Interviewer: This site on a bacterial DUF4783 domain-containing protein lies mostly on strands, where oily side chains sit among charged ones. How does a nanobody cover the first kind without stranding the second?

The target: MSTLLITFFSILLSFTTASAQQTPEQDVFVPIAKYIQSGDSEKLSAWFAPNLEMDILGTINVCSKTQAKQIIKEFFTNNSPKSFVIEHRSGKAPLKYAIGSLSAGGSKFRVTLFVKTQEDGNFIQQIRIEME

The starting nanobody: QVQLQESGGGLVQPGGSLRLSCAASGSTFSDSNVGWYRQVPGKERELVATILRGGTALFADSARGRFTISRGNAKNTVYLQMNNLKPEDTAVYYCWSLNSRRYPDETWGQGTQVTVSS

The predicted pose of the binder on its target:
């Protein structure tokens, strides 16, 4: 029983740790896009910097990771994602960004993601979501 | 269509300072992420600094601690203050604006040369 629980817990930690540890050579936007497409605010928020800009539908908040998680959770609740496609990426470590198209809740949104590479991984510095 | 014009480049000795300015016309910076890229001949452009719409400044490691970025939205201008300049800072510096609206989303200036040499 305890060994299986440790293995399961280790798998979850490994997935999060692997994403952070593999940032220099991997396309950081692949896992981020996956969690946006599934509307997974919990897993997406694991990529948040301790403080970040949430620029959602014209309202800008410079806020904590915890506040940002609640903001994006509310957005996904009101606009259930169906598909998300990265259309443009630019930059290189330590500063990268991507622009994508999100179909959610019967609407289309343009999403901008800014990511900074740090000693301990890649972290989202800004999410901007606008009506297309 | 927004147009961007840089100024303030030039020749400076190591340890010196320069202030780059970028003025926008045709649109405003207040709804944009704005910043500076630089390019050494034969290499790709690299992001030096950006100031996000909310005022958050992000820097490449090479610029952190030596450069500051600010915007004067009333003057529709972004500034890059570069201190303690080093020969490796020699490049063409481009103003850059990103507005994620459908068109246009990225706009580039013409570039200004910064040369750090003794």
């Amino acid at each position: 029983m305890s060994t299986l629980l440790i293995t399961f817990f280790s798998i979850l930690l490994s997935f999060t740790t692997a994403s952070a540890q593999q940032t220099p050579e991997q396309d950081v936007f692949v896992p981020i896009a996956k969690y946006i497409q599934s509307g997974d605010s919990e897993k997406l928020s694991a990529w948040f910097a301790p403080n970040l800009e949430m620029d959602i539908l014209g309202t800008i908040n410079v806020c904590s990771k915890t506040q940002a998680k609640q903001i994006i959770k509310e957005f996904f609740t009101n606009n259930s994602p169906k598909s998300f496609v990265i259309e443009h990426r630019s930059g290189k470590a330590p500063l990268k960004y991507a622009i994508g198209s999100l179909s959610a809740g019967g609407s289309k949104f343009r999403v901008t993601l800014f990511v900074k590479t740090q000693e301990d991984g890649n972290f989202i510095q800004q999410i901007r979501i606008e009506m297309e | 269509q927004v147009q961007l014009q840089e100024s303030g480049g030039g020749l400076v000795q190591p340890g010196g300072s320069l202030r780059l300015s970028c003025a926008a016309s045709g649109s405003t910076f207040s709804d944009s992420n704005v910043g500076w890229y630089r390019q050494v001949p034969g290499k790709e452009r690299e992001l030096v600094a950006t100031i996000l719409r909310g005022g958050t400044a992000l820097f490449a490691d090479s610029a952190r601690g030596r450069f500051t970025i600010s915007r004067g939205n009333a003057k529709n201008t972004v500034y890059l203050q570069m201190n303690n300049l080093k020969p490796e800072d020699t490049a063409v510096y481009y103003c850059w604006s990103l507005n994620s609206r459908r068109y246009p989303d990225e706009t580039w200036g013409q570039g200004t040369q910064v040369t750090v040499s003794s």

Designer: Every structure and outcome here is predicted, and no binding is measured. Numbering runs sequentially along each chain, without an antibody scheme. Changes are always in the binder, and the partners they touch belong to the target.

Interviewer: Take F59M/S100Q. F59 grazes P94, L95 and K116, while S100, in CDR3, hydrogen-bonds to R110 and E130. Would this design bind better or worse?

Designer: Neither, in the prediction, so the starting design remains the current lead. M59 brushes K116. Q100 keeps the R110 bond and adds one to T112, but binder D31 loses its salt bridge to R128. Gains and losses may cancel.

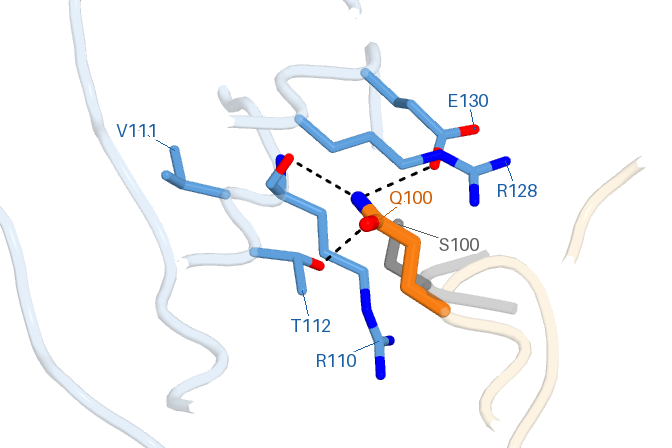
S100Q near R110, T112 and E130, with the old side chain gray, the new one orange and target residues blue. The close-ups each come from a single predicted structure, whose polar contacts are dashed; the discussion ignores those that don't recur across predictions.

Interviewer: Binder L52, in CDR2, rests against E53, F114 and Q126. Is the L52T version a better binder?

Designer: No, it is predicted to be poorer. Threonine hydrogen-bonds to E53 but leaves F114, the pose shifts, and binder G54 and G55 lose their backbone bonds to E53. Leucine's oily bulk probably helps seat the loop.

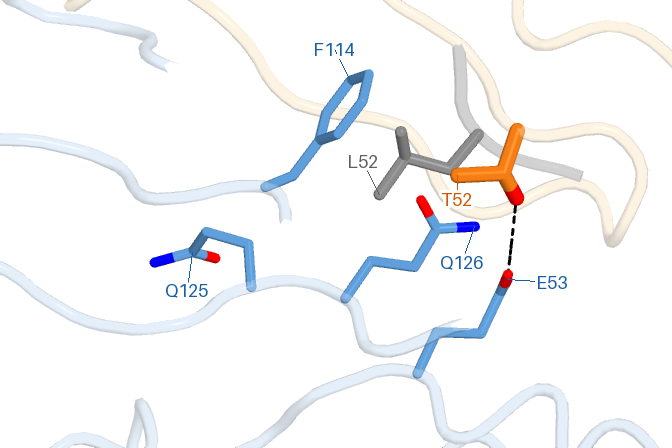
L52T beside target E53, F114 and Q126.

Interviewer: In CDR2, R53 pairs with D55 and touches I60 but lies near positive R128. L58 meets L95 and Q125. Is R53T/L58I an improvement or a regression?

Designer: A predicted improvement, and it becomes the current lead. T53 hydrogen-bonds to Q126, and I58 lies against K116 and Q125. Relieving charge repulsion may help, though neither change is tested alone.

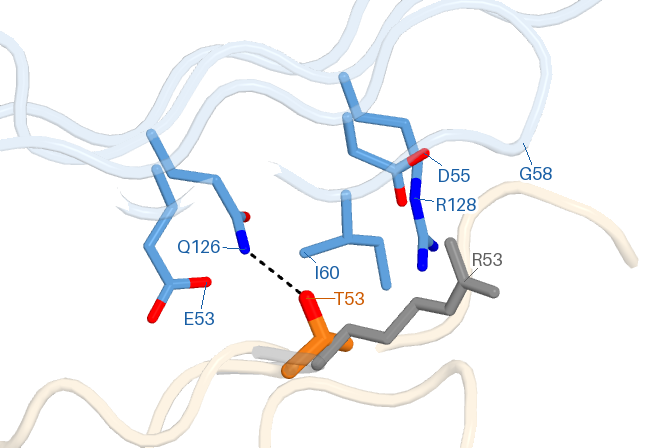
R53T among target D55, I60, Q126 and R128.

Interviewer: T56 hydrogen-bonds to E53 through backbone and side chain, and E106, in CDR3, bonds to Y97. Is T56M/E106D enhancing, neutral or detrimental?

Designer: Neutral for computed affinity, so it is not kept. M56 trades those bonds for packing against target N51, L52, E53 and V62, which may compensate. The shorter D106 hardly reaches Y97.

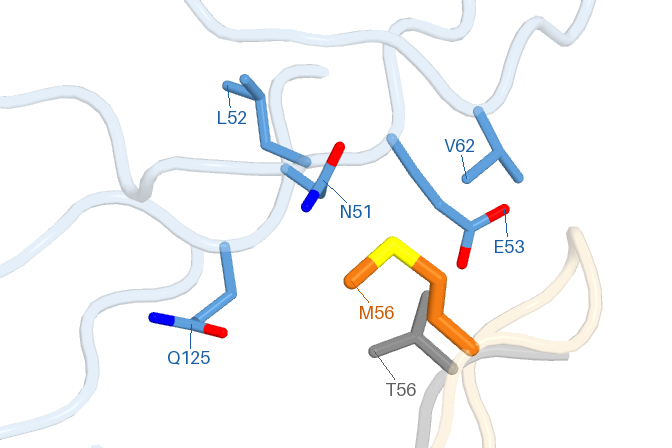
T56M near target N51, L52, E53 and V62.

Interviewer: With T56 holding E53, and S100 now bonding to R110, T112 and E130, would T56S/S100N bind better or worse?

Designer: Neither, as modelled. Serine retains the hydroxyl and the E53 bonds, while N100 bonds to R110, T112 and R128. Similar polar chemistry seems to do a similar job.

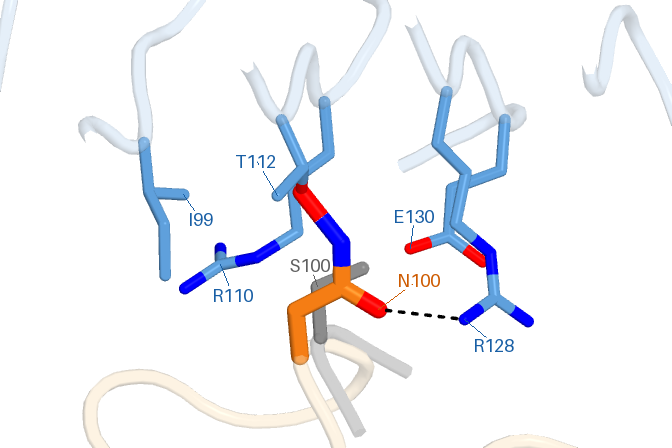
S100N near target R110, T112 and R128.

Interviewer: S100V removes the hydroxyl from that same network. Does it bind better than the current lead?

Designer: No, it is expected to bind less well. Valine leans on R128, but the position's hydrogen bonds vanish, and binder W96 loses contact with Y97. This spot probably needs a polar group.

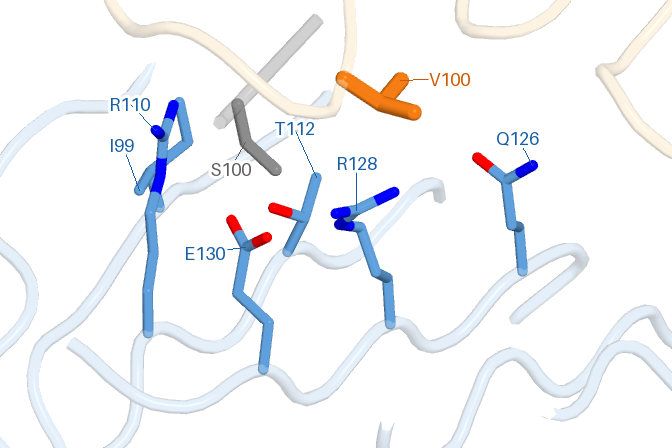
S100V beside target T112, R128 and E130.

Interviewer: G54 bonds to E53 through its backbone. D105, in CDR3, touches I99 and pairs with R110. Is G54R/D105E an improvement or a regression?

Designer: Neither; predicted binding is on par. R54 keeps the backbone bond and reaches I60 and V62, while E105 has no lasting partner. One change may offset the other.

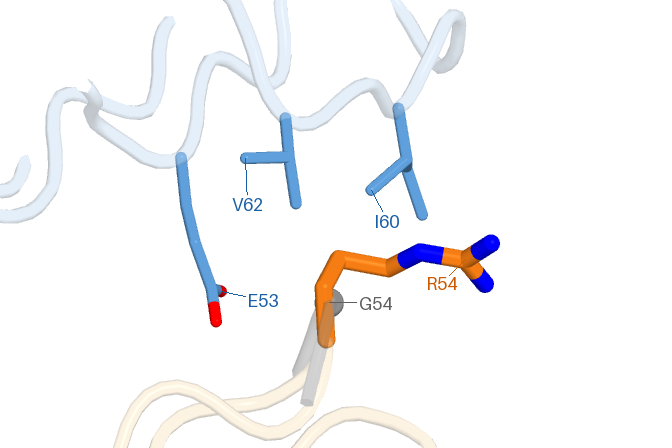
G54R near target E53, I60 and V62.

Interviewer: N33, in CDR1, sits against F114 and hydrogen-bonds to Q126. How would you classify N33D?

Designer: Detrimental to predicted affinity. Aspartate keeps both contacts, so they don't explain the result. One possibility is the cost of stripping water from a charge beside an aromatic ring.

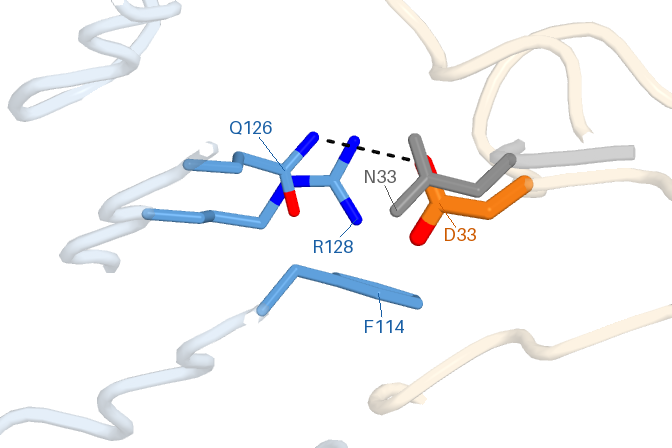
N33D beside target F114, Q126 and R128.

Interviewer: Binder L52 touches E53, F114 and Q125, and T53 bonds to Q126. Would L52A/T53E strengthen or weaken the nanobody's hold on the target?

Designer: Weaken it, by prediction. Alanine scarcely reaches the target. The new glutamate forms a salt bridge with R128 but approaches negative D55. Lost packing and repulsion could both contribute.

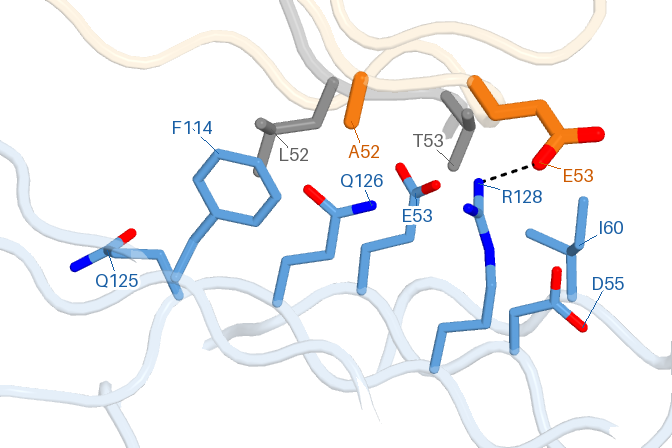
L52A/T53E among target E53, D55, F114 and R128.

Interviewer: G54 has its backbone bond to target E53, and E106 its bond to Y97. Is the G54K/E106F design a better binder?

Designer: No, it is computed to match the current lead. Lysine, like arginine, keeps the bond and lies along I60 and V62, perhaps balancing the lost Y97 bond. F106 only skims S90.

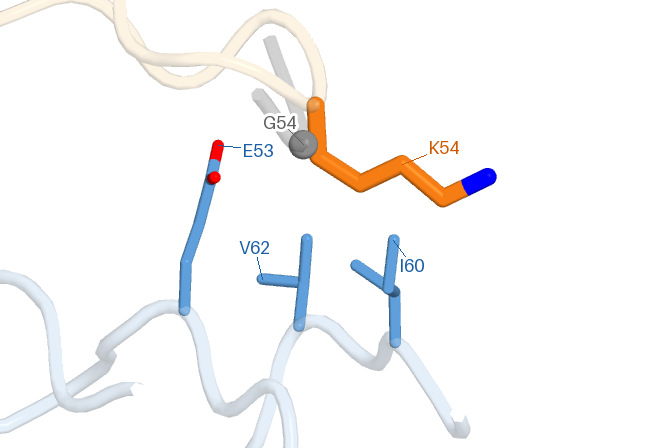
G54K near target E53, I60 and V62.

Interviewer: N99, in CDR3, has no consistent target contact. Is N99V an improvement or a regression?

Designer: Neither, in the prediction. Valine also finds no partner, which probably explains the tolerance, although neighboring contacts rearrange.

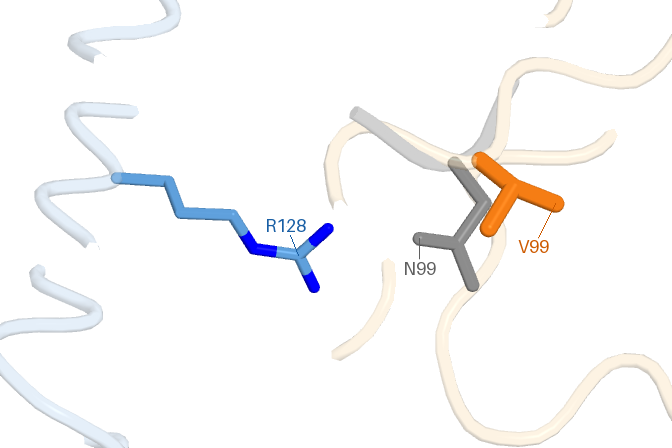
N99V with target R128.

Interviewer: I58 rests against K116 and Q125. Is I58W enhancing, neutral or detrimental?

Designer: Enhancing for modelled affinity, so W58 joins T53 in the current lead. Tryptophan lies against K116, and binder framework residue Y37 gains contacts with K92. The broad ring may suit the hydrocarbon stretch of lysine, though the benefit could be indirect.

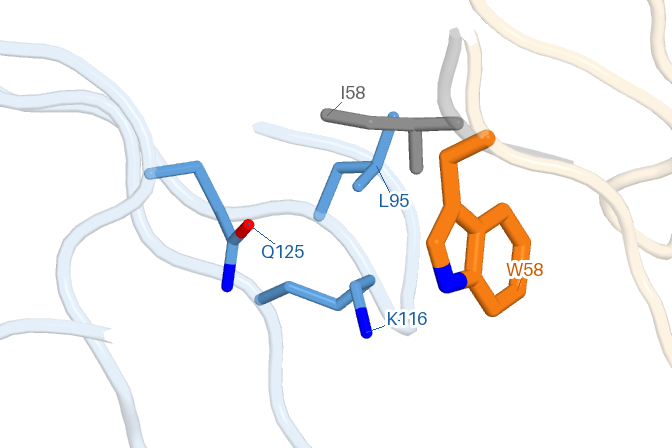
I58W among target L95, K116 and Q125.

Interviewer: Binder L52 now contacts E53 and F114. With L52K, would the nanobody be better or worse at binding the target?

Designer: Far worse, by prediction. No reliable binding arrangement emerges, so its contacts are unknown. Despite the nearby glutamate, a charge is probably unwelcome against F114.

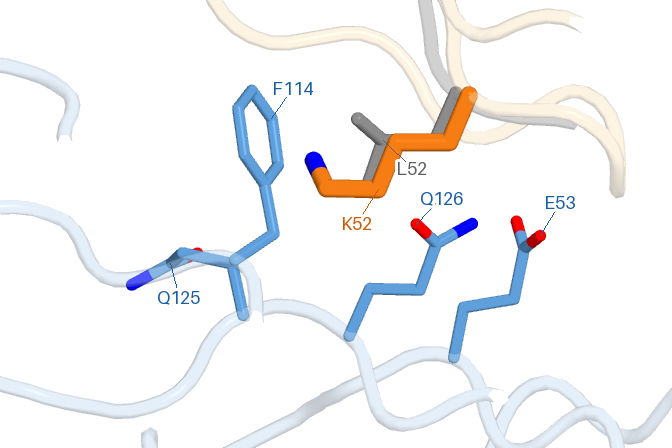
L52K with target E53, F114 and Q126.

Interviewer: L52V/G55M changes that same leucine and a glycine whose backbone bonds to E53. Is this a better binder?

Designer: No, it is predicted to be far poorer, and it cannot be placed on the target with confidence. Valine may be too short, or methionine may crowd the turn; the two effects cannot be separated.

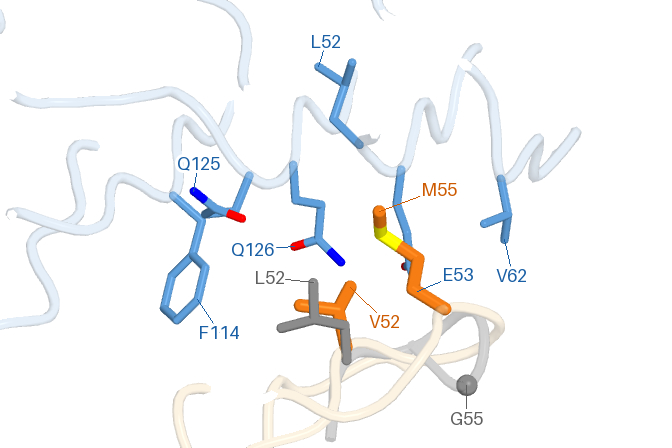
L52V/G55M laid onto the earlier design's pose, near target L52, E53, V62 and F114.

Interviewer: N33 still hydrogen-bonds to Q126. Is N33Y an improvement or a regression?

Designer: A large predicted regression. Tyrosine keeps that bond and touches T112 and F114, yet binder Y37 and D105 lose their bonds to K92 and Y97, respectively. Its bulk may unsettle the wider interface.

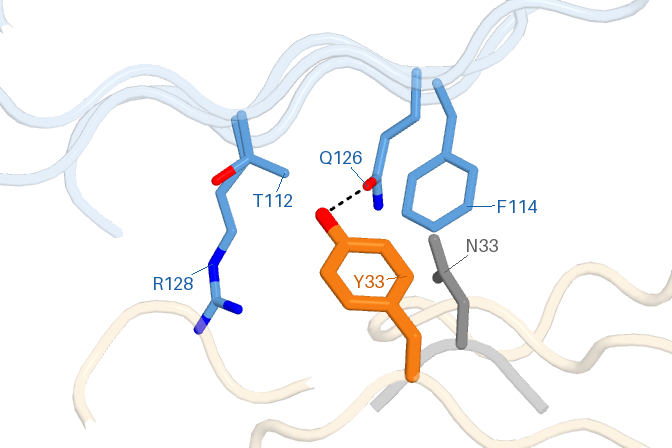
N33Y among target T112, F114 and Q126.

Interviewer: S100 now touches I99 and hydrogen-bonds to T112. How would you classify S100H?

Designer: Detrimental, as computed. Histidine loses the T112 bond but bonds to R110 and R128, so the contacts give no clear explanation. Its ring may fit less easily than the tolerated amides, which both bond to T112.

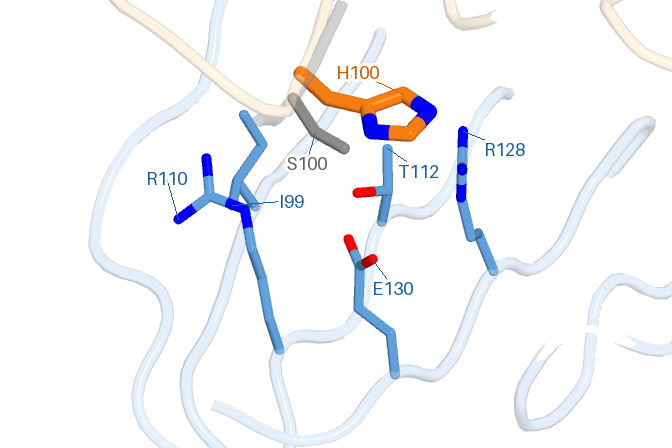
S100H near target I99, R110, T112 and R128.

Interviewer: T56 hydrogen-bonds to E53, while D105 now bonds to Y97 and touches I99. Would T56I/D105P bind better or worse?

Designer: Better, by prediction, and both changes are kept. I56 nestles against target L52, E53, V62 and Q125, and P105 against H88 and I99. Nonpolar packing may repay the lost hydrogen bonds, and proline may stiffen CDR3, but the credit belongs to the pair.

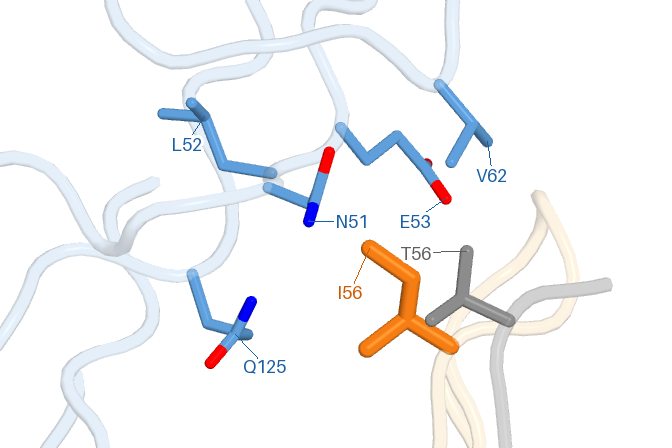
T56I among target L52, E53, V62 and Q125.

Interviewer: Which design is best overall?

Designer: The one carrying R53T/T56I/L58W/D105P. It is predicted to bind far better than the start, with a confidently modelled interface.

Its sequence: QVQLQESGGGLVQPGGSLRLSCAASGSTFSDSNVGWYRQVPGKERELVATILTGGIAWFADSARGRFTISRGNAKNTVYLQMNNLKPEDTAVYYCWSLNSRRYPPETWGQGTQVTVSS

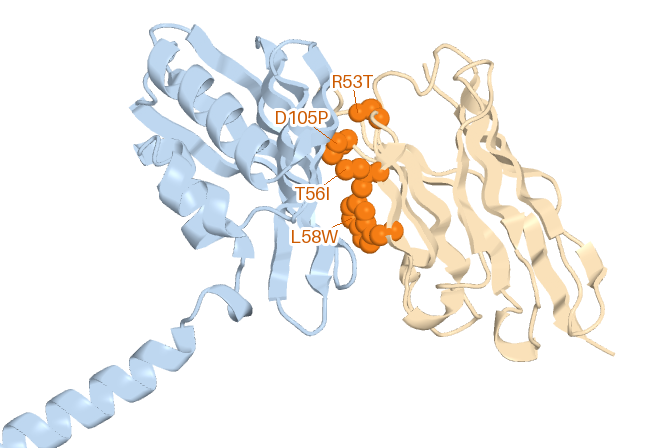
The whole final complex, with the target pale blue, the binder pale orange and side chains that differ from the start as orange spheres.

Interviewer: What does this target want from a binder?

Designer: The predictions favor a hydrophobic cover over target L95, Y97 and F114, supplied by binder L47, L52, W58, W96 and L98. Leucine at 52 and a small neutral amide at 33 look especially important, since every design replacing either fares worse.

Around that center, they favor hydrogen bonds from binder T53 and the G54 backbone to target E53, and from the binder's D31 backbone to R128. Binder position 100 suits serine or an amide, while isoleucine at 56 and proline at 105 are favored together. Positions 54, 59, 99 and 106 appear more forgiving.

They argue against shrinking or charging binder position 52, putting an acid or a large ring at 33, and using valine or histidine at 100. Extra contacts alone do not ensure stronger predicted binding.